# A helical minibinder against a bacterial DUF503 protein

The target is a bacterial DUF503 domain-containing protein, and the sequence used here may cover just one domain of it. The site is a face of its β-strands, together with neighbouring loops.

Target sequence: MIIGLLTLDIFIPEAGSLKSKRFVIRSLKDRLAKFNVSVAEDANNLWQRTTISIVCVTNDTSHLYSTFEKIKNLVLSEASIEVLKMDIELL

Starting binder, 67 residues: NEEEEEEEFERLERKVRRAEIQIKLVKEGIREYFGDDGDDEEVQAILKRLEERIEALKKELEEMENR

Computed backbone of the complex, before any changes:
């Protein structure tokens, strides 16, 4: 059993409110729902910043890294966000 | 100085909150993988390490608050 934790610190340069931040993050979460991962946002009062935590549980190390690589590419391709920090930890 | 202490306190508070969110998320991921996770020894060891990490951060926070 392998547990991976991907932590993303995200900046949303064009968010003008908490409401517009929530729309952007909800859209991202919906796109992440395709993967066998669990996703949570650290809700805060900042309009343009958030942290997203992503957990993958698997027996296959190749599946873990492939999943996180796909998620990385999806997030980096998202025009509405900038990734400030990305961290991967095997638990 | 007071400003540096406040920034460090807030940083530590954010670390605690993040760790608490992450352990809940780990528990959810394990449950989804195993169904009902039971008493798997490897799972319990991982959760114990994460809980100890959280408690260490909380103790640090309490020590800063009491200064």
């Amino acid at each position: 059993m392998i547990i991976g934790l991907l932590t993303l610190d995200i900046f949303i340069p064009e968010a003008g409110s908490l409401k517009s931040k929530r729309f952007v993050i909800r859209s991202l979460k919906d796109r992440l729902a395709k993967f066998n991962v669990s996703v949570a946002e650290d809700a805060n009062n900042l309009w343009q910043r958030t942290t997203i935590s992503i957990v993958c549980v698997t027996n296959d190390t190749s599946h873990l890294y492939s999943t996180f690589e796909k998620i990385k590419n999806l997030v980096l391709s998202e025009a509405s966000i900038e990734v400030l920090k990305m961290d991967i930890e095997l638990l | 100085n007071e400003e540096e202490e406040e920034e460090e306190f807030e940083r530590l508070e954010r670390k605690v909150r993040r760790a608490e969110i992450q352990i809940k998320l780990v528990k959810e991921g394990i449950r989804e993988y195993f169904g009902d996770d039971g008493d798997d020894e490897e799972v319990q060891a991982i959760l114990k390490r994460l809980e100890e990490r959280i408690e260490a951060l909380k103790k640090e926070l309490e020590e800063m608050e009491n200064r």

Every statement about binding comes from prediction, with structures and outcomes alike computed rather than measured.

Helix 1 of the binder lies across the strands, while helix 2 meets residues near the two ends of the target chain. Each step applies one or more binder mutations to the running best and is compared with it.

## Helix 1 across the strands

Step 1 is Leu25Ile + Val26Leu + Gly29Arg + Glu42Val, which is predicted to be highly detrimental to binding. Beforehand, binder Leu25 nestles against target Ser38, Val39, Ala40, Ser53, Ile54 and Val55, while Val26 meets target Ile3 and Glu42 meets target Met1. The variant cannot be placed reliably. A β-branched residue at 25 or a bulky arginine at 29 could spoil the close approach, but neither is tested alone. The starting design remains the running best.

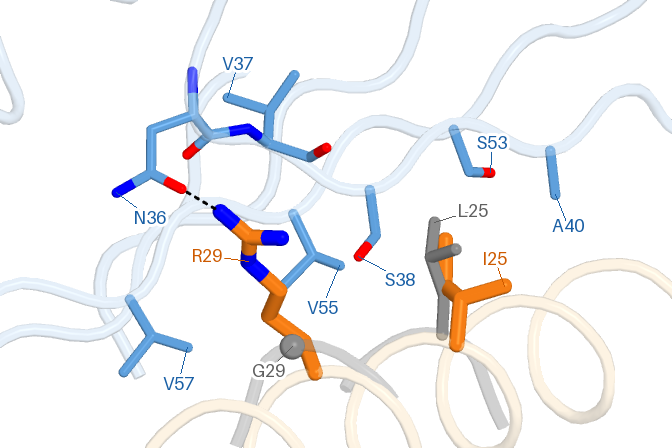
Leu25Ile and Gly29Arg near target Ser38, Ala40, Val55 and Val57, with old side chains gray, new ones orange and target residues blue. Dashes in these pictures mark polar contacts in a single prediction; the text counts only contacts that most of the models share.

Owing to Ile30Met + Glu32Ser + Arg49Ser + Leu50Tyr in step 2, the modelled complex weakens greatly. Binder Ile30 rests on target Ile3, whereas Met30 only grazes target Val57. Tyr50 keeps the contact with target Leu91, and positions 32 and 49 contribute little before or after. Binder Gln22 also loses its hydrogen bonds to target Thr7 and Ser53, and Leu25 leaves target Ile54, suggesting that the helix shifts. The set is discarded.

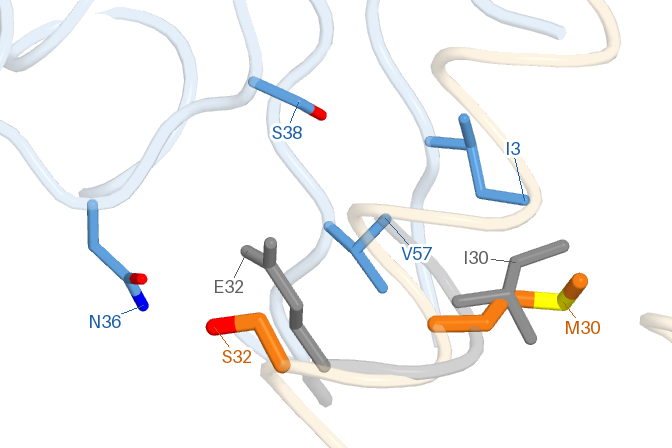
Ile30Met and Glu32Ser with target Ile3, Asn36, Ser38 and Val57.

After Glu32Asp in step 3, predicted binding is essentially unchanged. Both acidic side chains merely brush target Ser38, so shortening this one probably removes little of use. The running best keeps Glu32.

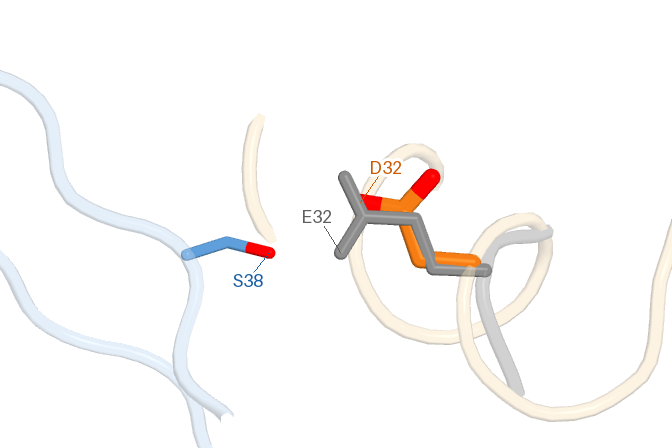
Glu32Asp beside target Ser38.

## The target's Asp42 loop and the adjoining strands

Following Ile21His in step 4, computed affinity turns out lower. Binder Ile21 leans against target Asp42, and histidine replaces that packing with a hydrogen bond. Binder Phe34 gains contact with target Val57 and Asn59, but Arg17 loses its packing on target Asp42 and Leu25 loses target Ile54. The new bond apparently fails to pay for the altered fit, and Ile21 stays.

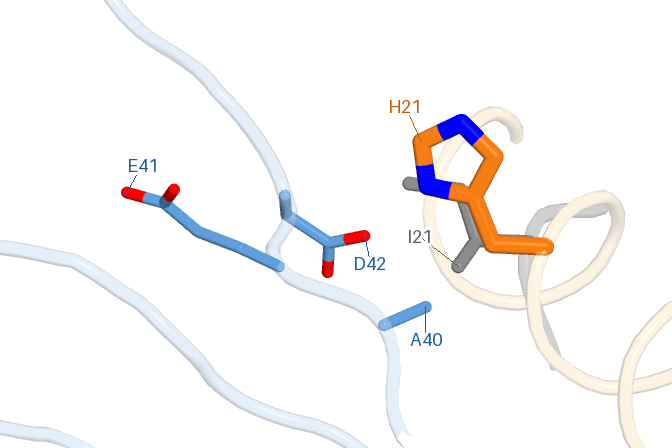
Ile21His with target Ala40, Glu41 and Asp42.

For step 5, Arg18Lys + Gln22Ser + Leu25Met + Tyr33Phe, binding is expected to fall sharply. No dependable arrangement emerges. Serine may be too short to reach target Thr7 and Ser53 as Gln22 does, methionine reshapes the central packing, and phenylalanine lacks the hydroxyl that presumably links Tyr33 to target Asn59. Their effects cannot be separated, and none is kept.

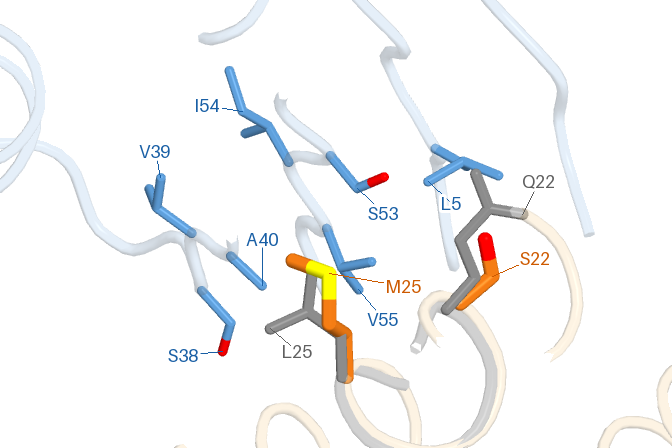
Leu25Met and Gln22Ser facing target Leu5, Ala40, Ser53 and Val55.

As far as predicted binding goes, Arg17Asn in step 6 is neutral. Binder Arg17 lies against target Asp42 and forms a salt bridge with it, while the shorter, uncharged asparagine makes no lasting contact. Binder Arg18 picks up a salt bridge to the same aspartate, which may offset the loss. Arg17 is retained.

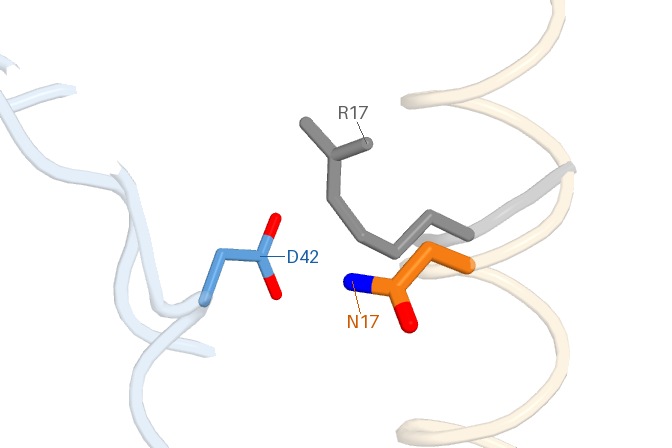
Arg17Asn beside target Asp42.

With Arg18Lys + Ile30Thr + Glu32Asp + Tyr33Gly in step 7, the predicted complex weakens severely. The binder's position becomes uncertain. Glycine removes the ring that covers target Val57 and Thr58, along with the hydrogen bond to target Asn59, and threonine brings a polar group to a position facing target Ile3. Both are likelier causes than Glu32Asp, which is neutral alone. The starting design still stands.

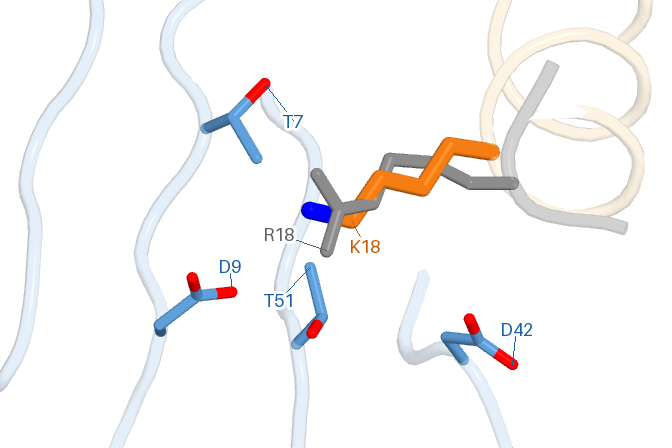
Arg18Lys among target Thr7, Asp9, Asp42 and Thr51.

After Arg18Val in step 8, predicted binding is improved. Arginine forms a salt bridge with target Asp9 and touches target Thr51. Valine gives up the charge pair but sits against both Thr51 and Asp42 of the target, and binder Gln22 adds packing on target Ser53. Exposed salt bridges often yield little once the costs of shedding water and fixing a long side chain are paid, so a compact residue may simply seat better. This variant becomes the running best.

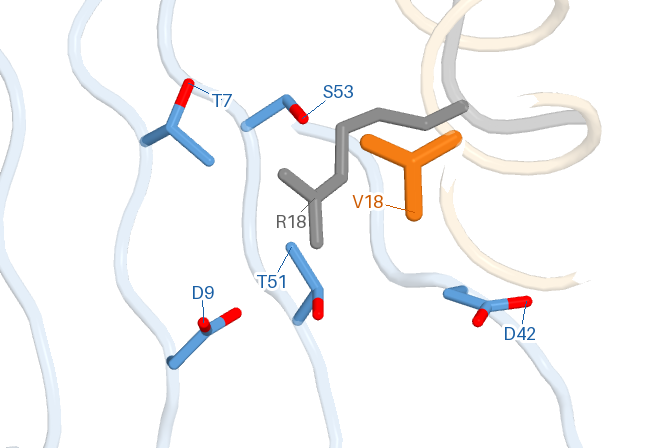
Arg18Val with target Asp9, Asp42, Thr51 and Ser53.

## The N-terminal stretch of helix 1

Following Glu7Ala in step 9, modelled affinity turns out much the same. Neither side chain has a persistent partner on the target, which fits the lack of effect. The mutation is not carried forward.

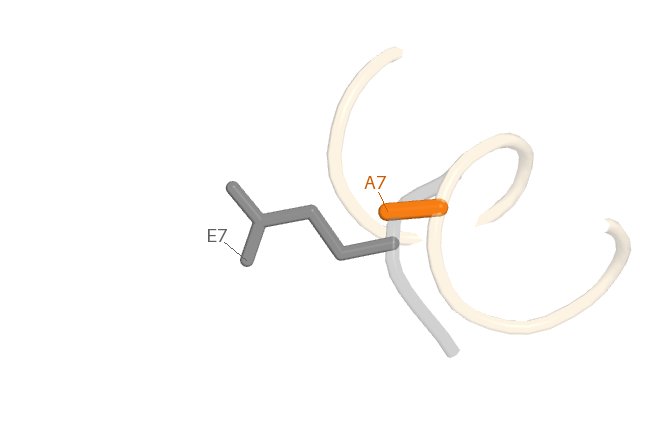
Glu7Ala, with no target residue near enough to draw.

For Glu8Ala in step 10, binding is expected to hold. This position also stays clear of the target before and after, so its charge seems unimportant to the interface. The running best keeps Glu8.

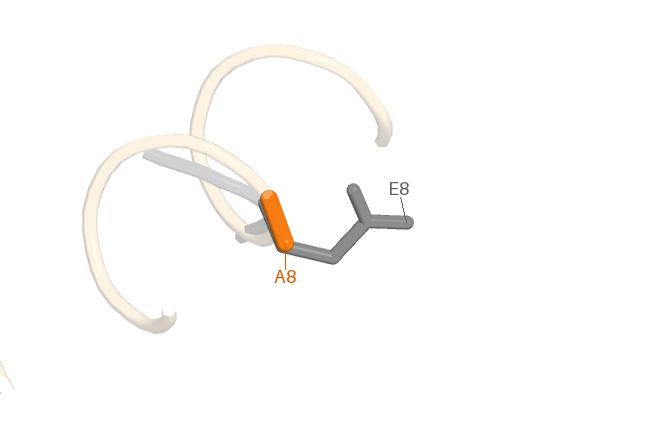
Glu8Ala, with no target residue in drawing range.

## The middle of the sheet and its flanks

Step 11, Gln22Glu + Leu25Met + Glu32Asp + Tyr33Arg, is strongly detrimental to predicted binding. In the running best, Gln22 touches target Leu5 and hydrogen-bonds to target Thr7 and Ser53. Glutamate has a similar shape but swaps the amide donor for a charge that may be costly to bury. Positions 25 and 33 change too, and the variant has no trustworthy placement, so the cause stays open. The set is dropped.

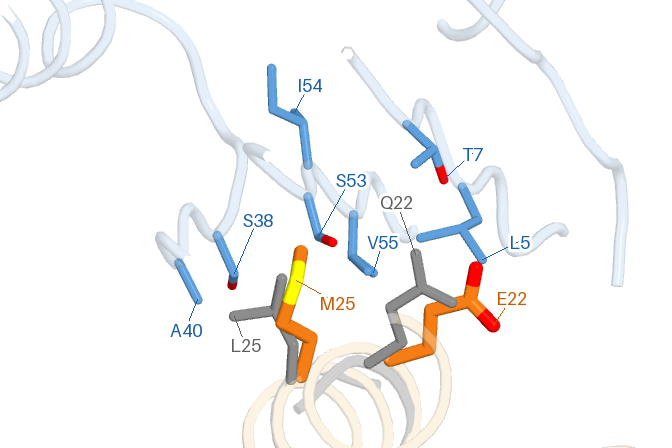
Leu25Met and Gln22Glu, overlaid on the earlier pose, with target Leu5, Thr7, Ser53 and Val55.

Owing to Val18Ala in step 12, the computed complex weakens. Alanine loses valine's contacts with target Asp42 and Thr51, and binder Gln22 no longer packs against target Ser53, although Ile46 gains contact with target Ile3. Read with step 8, this suggests that valine supplies useful bulk of its own, beyond removing the arginine. Val18 stays.

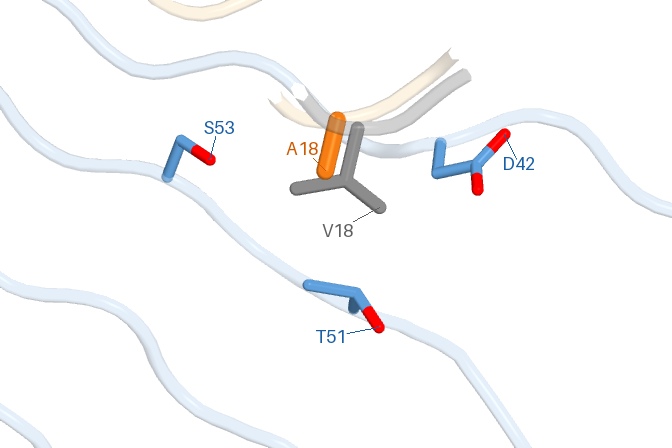
Val18Ala near target Asp42, Thr51 and Ser53.

After Leu25Glu + Ile30Asp + Phe34His + Glu42Lys in step 13, predicted binding is greatly reduced. No reliable complex is found. Carboxylates replace the side chains covering target Val55 and Ile3, and burying charge on such nonpolar surface is probably expensive. The other two mutations alter residues that meet target Met1 and may contribute. The running best is unchanged.

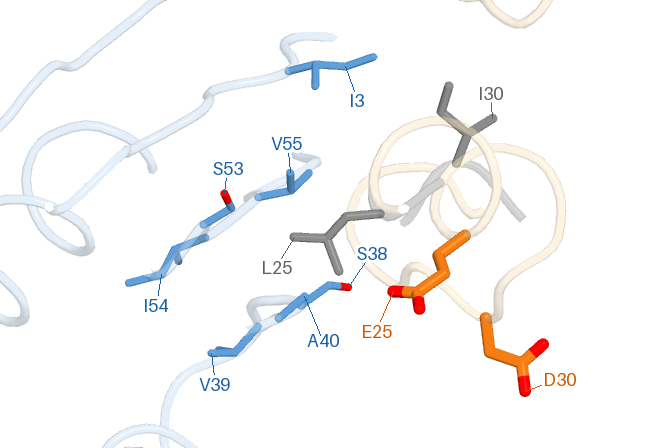
Leu25Glu and Ile30Asp, superimposed on the earlier pose, with target Ile3, Ala40, Ser53 and Val55.

## Around target Ile3, Val55 and Val57

Following Gly29Ala + Ile30Leu + Glu42His + Val43Ala in step 14, predicted affinity turns out higher. Where Gly29 hardly reaches the target, Ala29 sets a methyl group on target Val55. Leu30 keeps the contact with target Ile3 and extends to Val57. His42 still meets target Met1, while Ala43 largely withdraws from it. Target Ile3 also gains binder Ile46 as a partner and loses binder Val26.

Fuller nonpolar packing at 29 and 30 is a plausible explanation, and alanine and leucine also favor helices more than glycine and isoleucine do. No variant isolates the cause, however. All four mutations join Val18 in the running best.

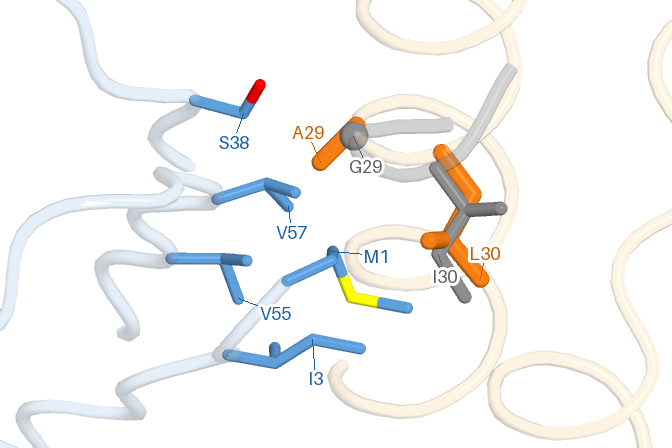
Ile30Leu and Gly29Ala with target Met1, Ile3, Val55 and Val57.

For step 15, Leu25Tyr + Ala29Gly + Tyr33Phe + Arg53Tyr, binding is expected to drop steeply. The variant cannot be positioned with confidence. Tyrosine may be too large for the space Leu25 occupies, glycine removes the methyl on target Val55, and Tyr53 cannot reproduce the salt bridge from binder Arg53 to target Glu89. None of these mutations is adopted.

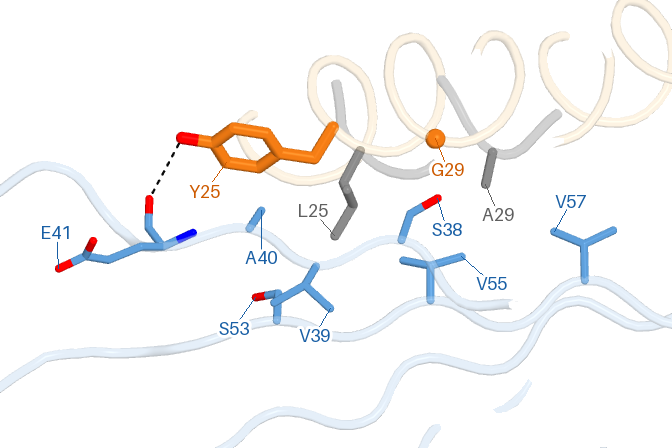
Leu25Tyr and Ala29Gly opposite target Ser38, Ala40, Val55 and Val57.

## The Asn59 loop, the central strands and helix 2

In terms of predicted binding, step 16, Lys15Arg + Glu32Gln + Tyr33Phe + Ile46Val, is neutral. Phe33 loses the hydrogen bond to target Asn59 but stays on target Met1 and Val57 and adds Thr58. Val46 preserves the contacts with target Ile3 and Leu91, position 32 still skims target Ser38, and position 15 remains unengaged. The ring at 33 thus seems to matter more than its hydroxyl, making Tyr33Phe an unlikely sole cause in steps 5 and 15. The design from step 14 remains the running best.

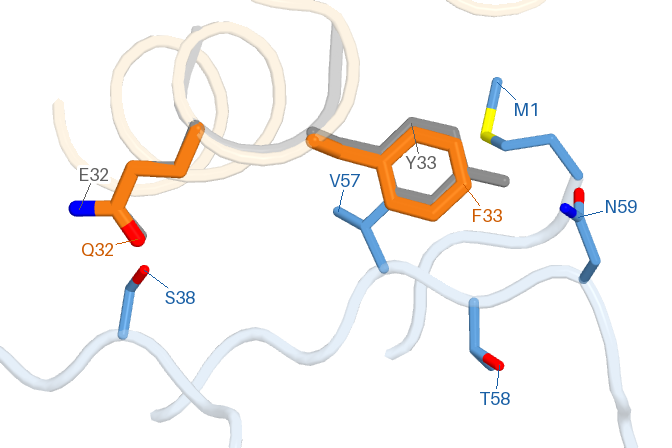
Tyr33Phe and Glu32Gln with target Met1, Ser38, Val57, Thr58 and Asn59.

Owing to Ile21Leu + Leu25Asp + Phe34Met + Arg49Tyr in step 17, the modelled complex weakens drastically. Without a credible bound structure, new contacts cannot be read. A short, charged aspartate in place of the central leucine is the main suspect, though the changes facing target Asp42, Met1 and Leu91 could also matter. The set is rejected.

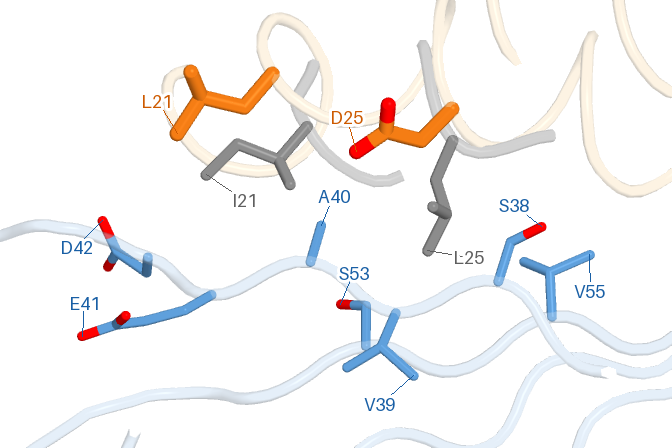
Leu25Asp and Ile21Leu, placed on the earlier pose, with target Ala40, Asp42, Ser53 and Val55.

After Ile46Val alone in step 18, predicted binding is about the same. Valine is a carbon shorter but still reaches target Ile3 and Leu91, as in step 16, so either branched side chain appears adequate. Ile46 is kept.

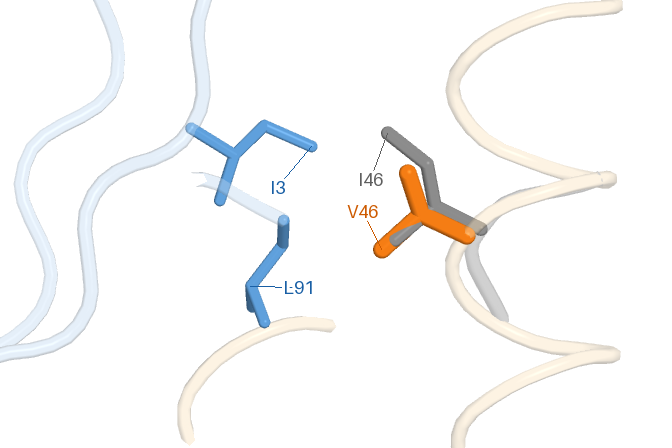
Ile46Val with target Ile3 and Leu91.

## The whole interface

The best design overall is the one from step 14, carrying Arg18Val + Gly29Ala + Ile30Leu + Glu42His + Val43Ala. It is predicted to bind better than the start, and its interface is modelled with confidence.

Final binder: NEEEEEEEFERLERKVRVAEIQIKLVKEALREYFGDDGDDEHAQAILKRLEERIEALKKELEEMENR

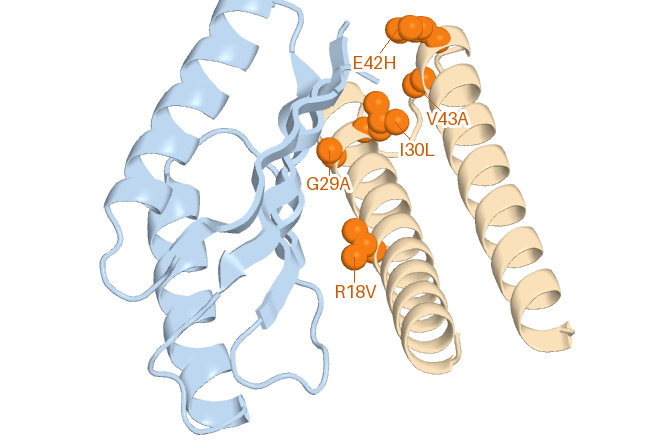
The final complex, with the target pale blue, the binder pale orange and side chains that differ from the start as orange spheres.

The predictions favor a helix lying close against the strands, with binder Leu25 at the centre and Gln22 hydrogen-bonded to target Thr7 and Ser53. Every variant that replaces either fares far worse, though always with other mutations present. At binder position 18, valine against target Thr51 does better than arginine or alanine, and at 21, isoleucine against target Asp42 does better than histidine.

Further along, the favored design covers target Ile3, Val55 and Val57 with nonpolar Val26, Ala29 and Leu30, and keeps aromatic rings at 33 and 34 by target Met1. Helix 2 adds isoleucine or valine at 46 and leucine at 50 against target Leu91, plus an Arg53 salt bridge to target Glu89 that is never tested alone. Binder positions 7, 8, 17 and 32 tolerate the single mutations tried.

The predictions disfavor combinations that put charge or a different shape at 25, polar residues at 30, or a nonaromatic residue at 33. On this surface, they tend to reward snug nonpolar packing over an extra hydrogen bond or salt bridge at the edge.